Reshaping a minibinder against a bacterial pyrophosphokinase

The surface this binder covers is a helical stretch, with its neighboring loops and strand, where alanines and leucines lie among arginines. It belongs to 2-amino-4-hydroxy-6-hydroxymethyldihydropteridine pyrophosphokinase, a folate pathway enzyme, here from Alphaproteobacteria. All structures and outcomes below come from computed models, and none is measured.

Target sequence: MIAIGANLRAPGLGPLTSRPALASLRLARAGLRPERLSRLYCARPWPAGLGPAYVNAVALVRSRLAPPVILGRLLEIERAFGRRRRRRNDPRTLDLDLLAAGTTVTGETCDPVLPHPTLHDRAFVLRPLLDVCPRWRHPVQASPLSVLLARVSRPGDTWAWKRSTRRRKGAFRLKTR

Starting binder: MSEKEKKTREIISKIIDELEKGKGNNPEIIAELLEELKNVLGEDNPDFFRWVEKKVKIVMDLQ

Folding the sequences together gives this model.
Amino acid sequence: MIAIGANLRAPGLGPLTSRPALASLRLARAGLRPERLSRLYCARPWPAGLGPAYVNAVALVRSRLAPPVILGRLLEIERAFGRRRRRRNDPRTLDLDLLAAGTTVTGETCDPVLPHPTLHDRAFVLRPLLDVCPRWRHPVQASPLSVLLARVSRPGDTWAWKRSTRRRKGAFRLKTR
Amino acid sequence: MSEKEKKTREIISKIIDELEKGKGNNPEIIAELLEELKNVLGEDNPDFFRWVEKKVKIVMDLQ
């Protein structure tokens, strides 16, 4: 099983609900069809008072391709996505990272380095990875995902993205968040 | 890469291009492309075709 991290820049969050499906189709076209896809996770707004600048997800892919081949295909997808977004006021980008290939460990000088060198330090990677591969144990850190997440998580660092909720109900009965 | 795989990738690319037009996409073109994909995949990949169809419907429903 191959874990692929996706980071989507999306000021304003407009079509974010359709972007995971589009990204999934692009991965499938590259022979990397996701078997599972996590929820979208938001980071704290930056600067304060703005919507999230980024959302993160993880896809699990079954593939027999070697990690360097997978990495090359991810780079091709990123390039194609960037070129299609050449409009000056459209800051939407897609970044794809190869996170893990089962329990495979590569040397520090390999390309790619597996597991991804910073995966264990990032709640915005660990939370979506927990969604799709809750039993995965980091082969170098020798730790389950829940332990890794506990080491790095802080209140309000990331949260699962939800579709817009209604801001009002008639007499404000049940609310939303 | 087999000829079947090449044709599958080409059809999926066309589907993606049409979907990215957003509300300006043409559902009849998408339906034709899905039918073409179904014919290329044949009975070998019924689960993959359904997976693609589901993703396409998700995108169209949210646009």

The binder has 63 residues and three helices. Its first helix lies against the target's Leu22, Leu25, Arg26 and Arg29, and its third runs from the target's Arg33 to Thr17. Each mutant is compared with the template, the best design so far. Mutations always refer to the binder.

We begin with Ile12Leu and Val59Ile. Ile12, in the first helix, rests on the target's Arg29, and Val59, in the third, on its Ala21 and Leu22. With these mutations, the modelled complex seems more tightly bound, and the mutant becomes the template. Both new residues keep the same partners. Leucine generally suits a helix better and isoleucine adds a carbon to a hydrophobic contact, so either could be responsible.

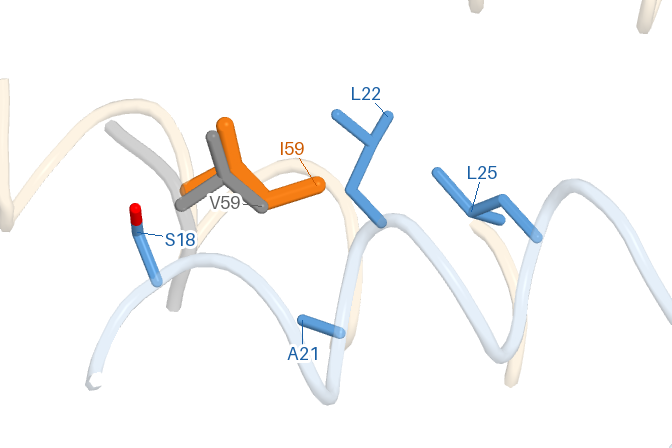
Val59Ile beside the target's Ala21, Leu22 and Leu25, with the old side chain gray, the new one orange and target residues blue. Each close-up shows one of several predicted models, with close polar atoms joined by dashes; the text goes by what most predictions agree on, which may be fewer bonds.

Leu12Ile restores the original residue against the target's Arg29, while Leu62Phe replaces a third-helix leucine lying on the target's Thr17 and Ser18. Set against the template, the prediction comes out worse. Ile12 still meets Arg29, and Phe62 extends to the target's Pro15. That added reach brings no net gain, though either mutation could cause the loss.

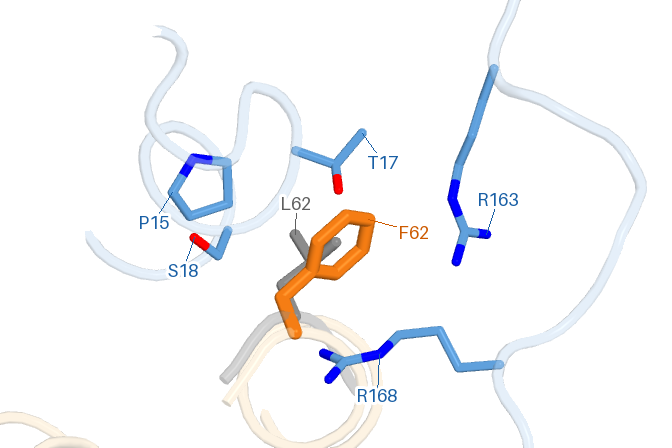
Leu62Phe near the target's Pro15, Thr17 and Ser18, with the old binder laid onto the new pose.

Glu53Lys and Lys57Glu exchange charges at two third-helix positions with no lasting target contact. The mutant's predicted binding is judged equivalent, so the template stays. Glu57 lies against the target's Leu174 and hydrogen-bonds to its backbone, and the binder's second helix also gains contacts with the target's tail. Lys53, however, sits near the target's Arg173, and repulsion may offset those gains.

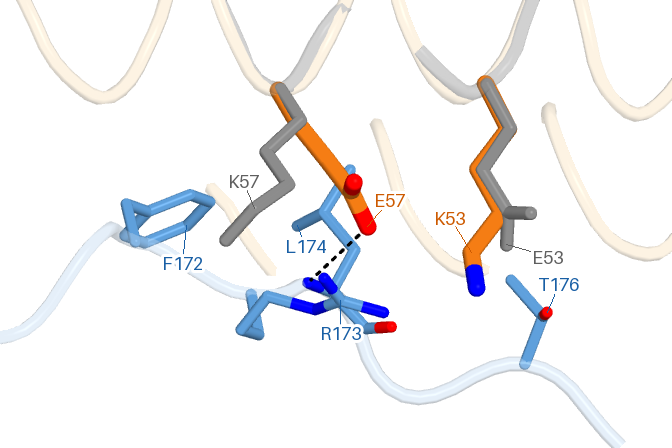
Lys57Glu and Glu53Lys near the target's Arg173 and Leu174, with the old binder laid onto the new pose.

Asp17Gly and Leu19Ala trim the first helix, where Asp17 grazes the target's Arg84 and Leu19 brushes its Leu22 and Leu25. The pair is predicted to reduce affinity and is dropped. Gly17 has no stable partner, Ala19 only skims Leu22, and the binder shifts. Even light contacts may help to seat a helix, and glycine may also loosen the helix itself.

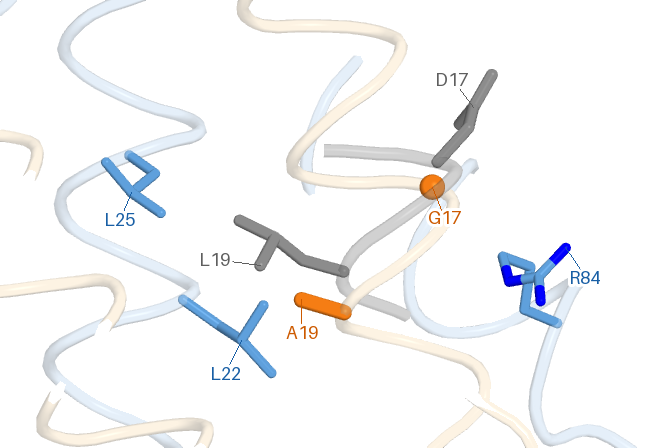
Leu19Ala and Asp17Gly with the target's Leu22, Leu25 and Arg84.

Next come Ile16Leu and Phe48Ala. Ile16 nestles against the target's Leu25, Arg26 and Arg29, while Phe48, in the third helix, covers its Ala28 and Arg33. In predicted binding, this mutant is inferior to the template. Leu16 keeps its partners, but Ala48 leaves Ala28 and hardly reaches Arg33. The missing ring is the likelier cause, although it is not tested alone.

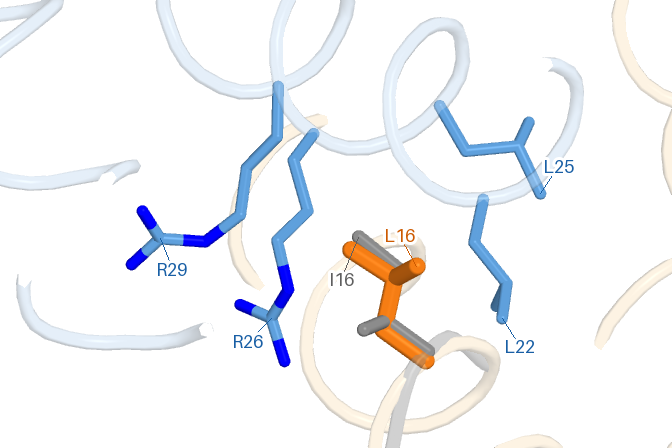
Ile16Leu among the target's Leu25, Arg26 and Arg29, with the old binder laid onto the new pose.

Asn45Asp changes a loop residue with no regular partner, and Trp51Phe shrinks a third-helix ring spanning the target's Ser24, Ala28, Arg33 and Pro34. The modelled complex now seems more tightly bound, and both mutations enter the template. Asp45 forms a salt bridge with Arg33, while Phe51 lies on the target's Ser24, Pro34 and Glu35. The binder shifts, bringing its Glu5 to Arg33 and its Leu12 onto Ala28. Plausibly the smaller ring permits this seating and the new acid secures it.

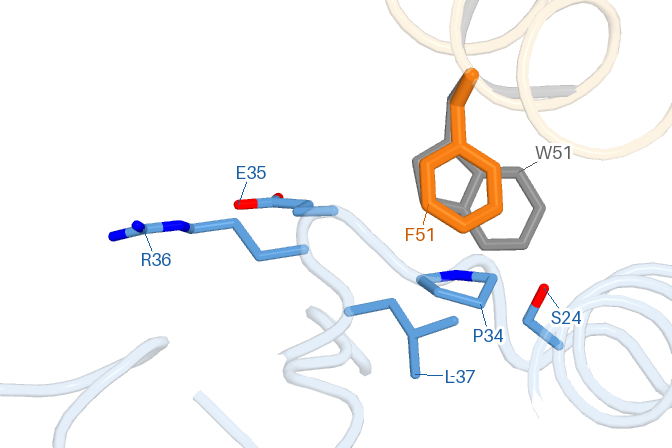
Trp51Phe near the target's Ser24, Pro34 and Glu35, with the old binder laid onto the new pose.

Arg9Asp and Leu12Lys both alter the first helix. Arg9 leans on the target's Arg29, close to the like-charged Arg73, and Leu12 covers the target's Ala28 and Arg29. Against the template, the prediction is far worse. The model cannot place the binder reliably, so new contacts are unknown. An acid at position 9 looks reasonable, but lysine at 12 probably forces a positive charge into a hydrophobic contact beside an arginine.

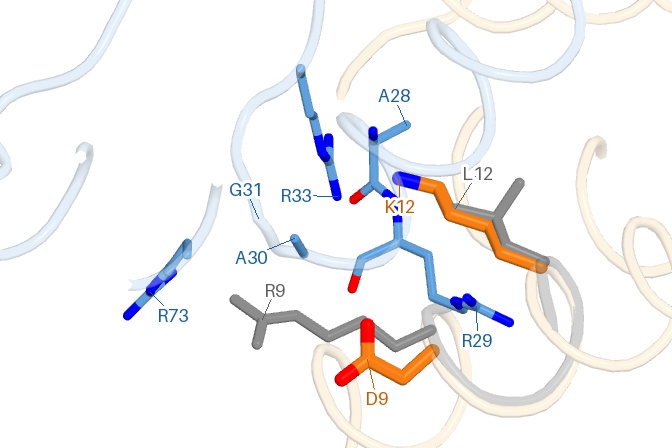
Leu12Lys and Arg9Asp near the target's Ala28, Arg29 and Arg73, with the mutant laid onto the template's pose.

Leu12Ala shortens the side chain on the target's Ala28 and Arg29, and Asp61Ile removes a third-helix acid paired with the target's Arg168. Computed binding is judged far worse, and the template stands. No dependable arrangement emerges. Losing either the leucine's bulk or the salt bridge could be responsible.

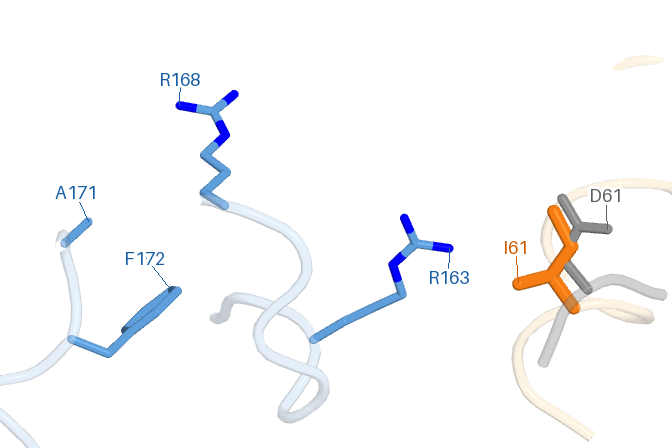
Asp61Ile with the target's Arg163, Arg168 and Phe172.

Arg9Ala with Leu12Lys revisits the residues flanking the target's Arg29, with Arg9 also near its Arg73 and Leu12 on its Ala28. This pair is predicted to reduce affinity greatly and is discarded. The binder's placement is again uncertain. Since the result is similar with aspartate or alanine at position 9, suspicion falls on Lys12, though both mutants also lack Arg9.

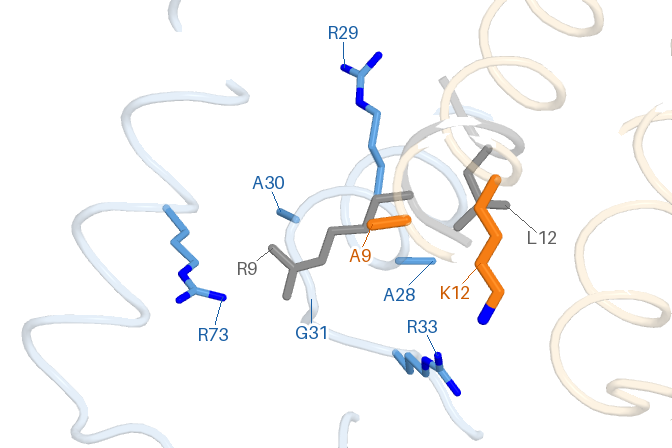
Leu12Lys and Arg9Ala near the target's Ala28, Arg29 and Arg73, with the mutant laid onto the template's pose.

Thr8Gly removes a first-helix side chain that brushes the target's Arg33, and Met60Val shortens a third-helix residue resting on its Phe172. In predicted binding, the mutant is on par with the template, which stays. Neither new residue holds a target contact. The binder's Asp17 pairs with the target's Arg29, while salt bridges to the target's Arg33 and Arg84 are lost. The contacts of Thr8 and Met60 appear dispensable.

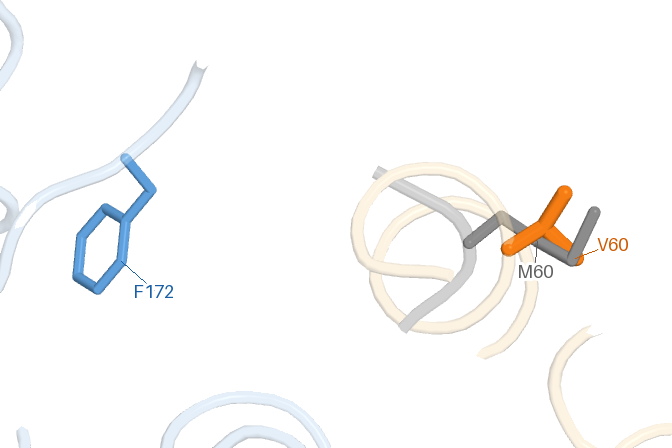
Met60Val beside the target's Phe172.

Arg9Lys and Ser13Asp act around the target's Arg29, which Arg9 leans on and Ser13 just reaches. With them, the modelled complex seems more loosely bound, and the template is kept. Asp13 makes a salt bridge with Arg29, while Lys9 puts a like charge beside it. The binder shifts, and its Glu5, Leu12 and Ile16 lose the target's Arg33, Ala28 and Arg29, respectively. The new bridge may not repay the lost packing.

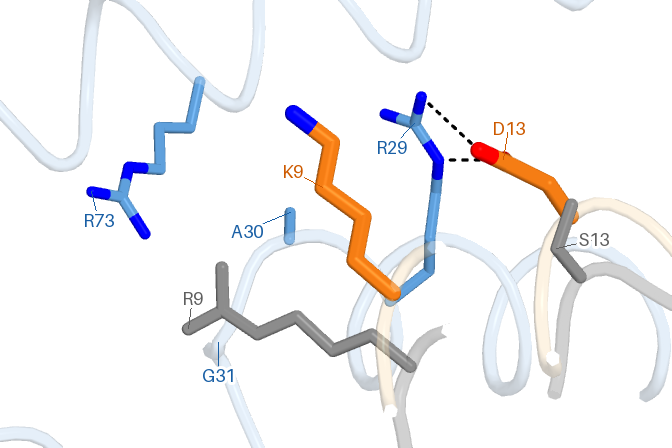
Arg9Lys and Ser13Asp near the target's Arg29 and Arg73.

Ser13Asp, at the edge of the target's Arg29, is now joined by Phe51Trp, at the ring lying on the target's Ser24, Pro34 and Glu35. The prediction compares unfavorably with the template's, so neither is kept. Asp13 pairs with Arg29, and Trp51 resumes its old place over the target's Ala28 and Arg33. The binder's Leu12 loses Ala28 and its Glu5 loses Arg33. Tryptophan may crowd this spot, but the same losses have just appeared without it.

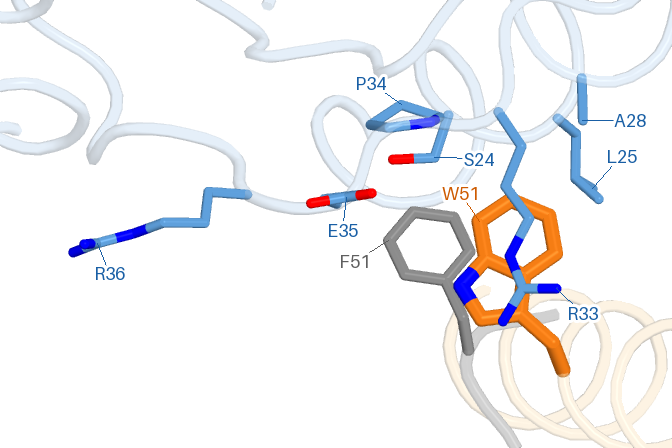
Phe51Trp among the target's Ser24, Ala28, Arg33 and Pro34.

Leu12Pro and Ile16Phe change adjacent turns of the first helix, which together cover the target's Leu25, Arg26, Ala28 and Arg29. Predicted binding is judged far worse, and the template remains. The model finds no trustworthy placement. Proline lacks the backbone hydrogen that a helix needs, and phenylalanine may be too bulky here, so either could disrupt this face.

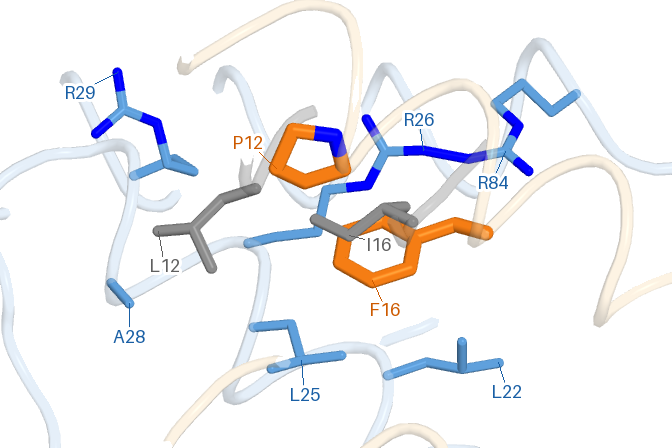
Ile16Phe and Leu12Pro with the target's Leu25, Arg26, Ala28 and Arg29.

Arg9Ile removes the positive charge lying on the target's Arg29 near its Arg73, and Ser13Asp again replaces the serine that grazes Arg29. The pair is predicted to lower affinity and is set aside. Ile9 rests on Arg29 and Asp13 pairs with it, but the binder's Ile16 loses that arginine and its Glu5 loses the target's Arg33. Every Asp13 mutant has fared worse, suggesting that its salt bridge disturbs neighboring contacts, although it is never tested alone.

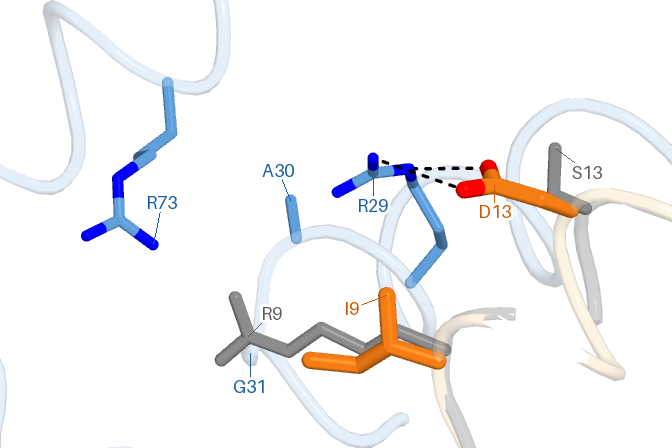
Arg9Ile and Ser13Asp near the target's Arg29 and Arg73.

Leu34Glu charges a second-helix residue that skims the target's Leu174, and Leu62Met replaces the leucine on the target's Thr17, Ser18 and Arg163. In predicted binding, the mutant is far inferior to the template. No reliable model of the complex results. Methionine is a mild substitution, so the glutamate, which might upset the binder's own packing, is the more natural suspect, but this remains a guess.

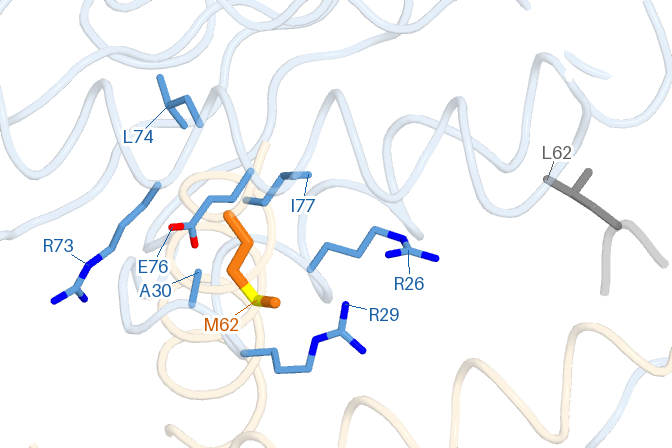
Leu62Met with the target's Arg26, Arg29 and Arg73, with the mutant laid onto the template's pose.

Leu12Thr puts a smaller, polar residue where leucine covers the target's Ala28 and Arg29. It comes with Glu35Asn, at a second-helix position that brushes the target's Arg177. The modelled complex seems more loosely bound, and the template holds. Asn35 meets the target's Thr176 and hydrogen-bonds to the backbone of its Lys175, but Thr12 only grazes the target's Leu25, Ala28 and Arg29. Thinner packing at position 12 probably outweighs the polar gains.

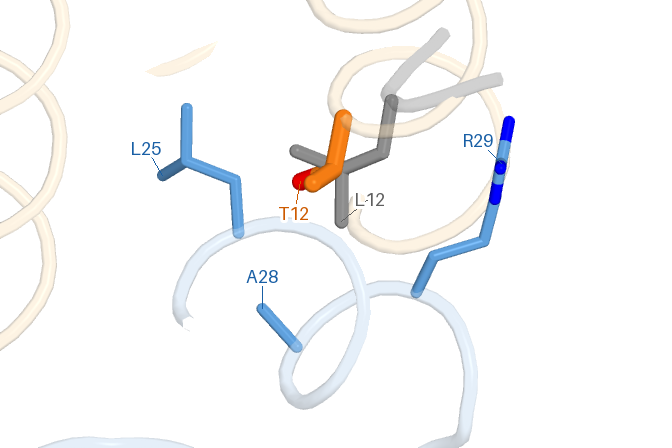
Leu12Thr facing the target's Leu25, Ala28 and Arg29.

Thr8Gln alters the light contact with the target's Arg33, and Pro27Val replaces a second-helix proline resting on its Phe172. Against the template, the prediction is equivalent, so neither is adopted. Both new residues lack stable partners. The binder's Phe51 gains the target's Arg36 and Leu37, while its Glu5 loses Arg33. As with Met60Val, giving up a contact with Phe172 seems to cost little.

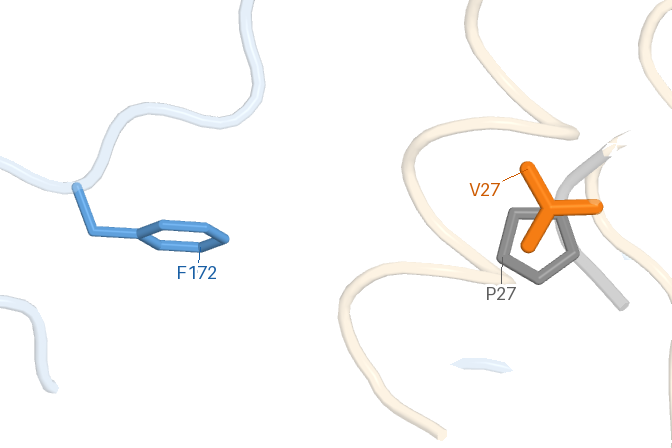
Pro27Val beside the target's Phe172.

Glu35Leu replaces the binder's acid near the target's Arg177, and Lys55Gln neutralizes a third-helix lysine lying across the target's Ala21, Leu25 and Leu37. Predicted binding is judged better, and this mutant becomes the template. Leu35 only brushes the target's Thr176, Gln55 keeps Ala21 and Leu25, and the binder's Phe51 takes over Leu37. A neutral side chain probably suits this hydrophobic patch on an arginine-rich target, though the two mutations cannot be separated.

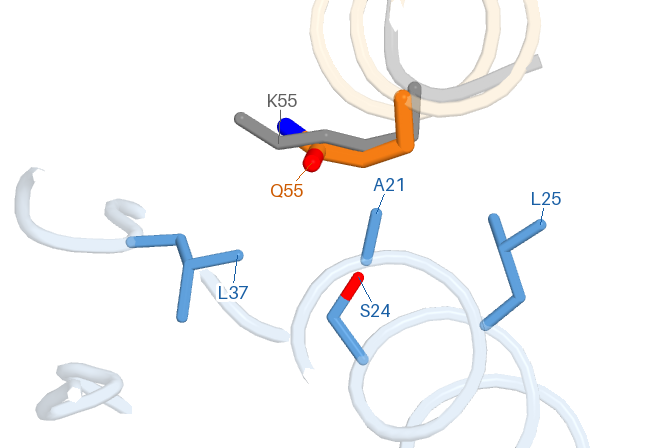
Lys55Gln among the target's Ala21, Ser24, Leu25 and Leu37.

This template is the best design overall, carrying Ile12Leu, Glu35Leu, Asn45Asp, Trp51Phe, Lys55Gln and Val59Ile. Its interface is modelled with confidence, and its predicted binding is far better than that of the starting binder.

Final binder: MSEKEKKTREILSKIIDELEKGKGNNPEIIAELLLELKNVLGEDDPDFFRFVEKQVKIIMDLQ

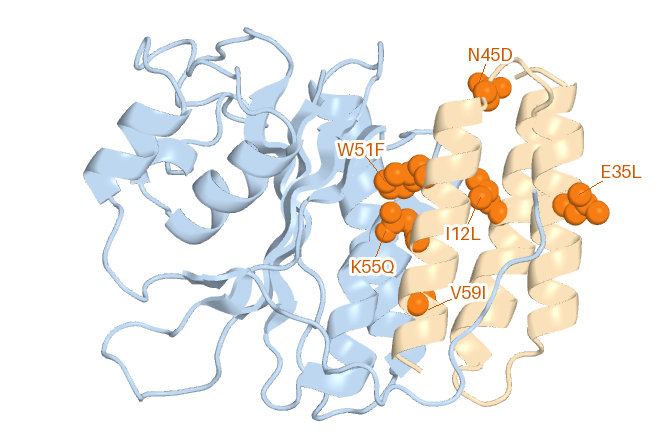
The final complex, with the target pale blue, the binder pale orange and side chains that differ from the start as orange spheres.

The predictions favor a hydrophobic center that follows the target's helix from Ala21 to Arg29. In the binder's first helix, that means leucine at 12 and an aliphatic residue such as isoleucine at 16. In the third, it means phenylalanines at 48 and 51, neutral glutamine at 55, isoleucine at 59 and leucine at 62. Around this center, the favored design offers acids to the target's arginines, with Glu5 and Asp45 meeting Arg33, and Glu20 meeting Arg26 and Arg84. Contacts with the target's Phe172 appear optional.

Because the mutations come in pairs, single-position advice is an inference. The clearest predicted warning is against charged, small, polar or helix-breaking residues at binder position 12. The predictions also discourage aspartate at 13, glutamate at 34, stripping the ring from 48, and trimming 17 and 19 together. On this target, they favor a new salt bridge only when the hydrophobic packing beside it survives.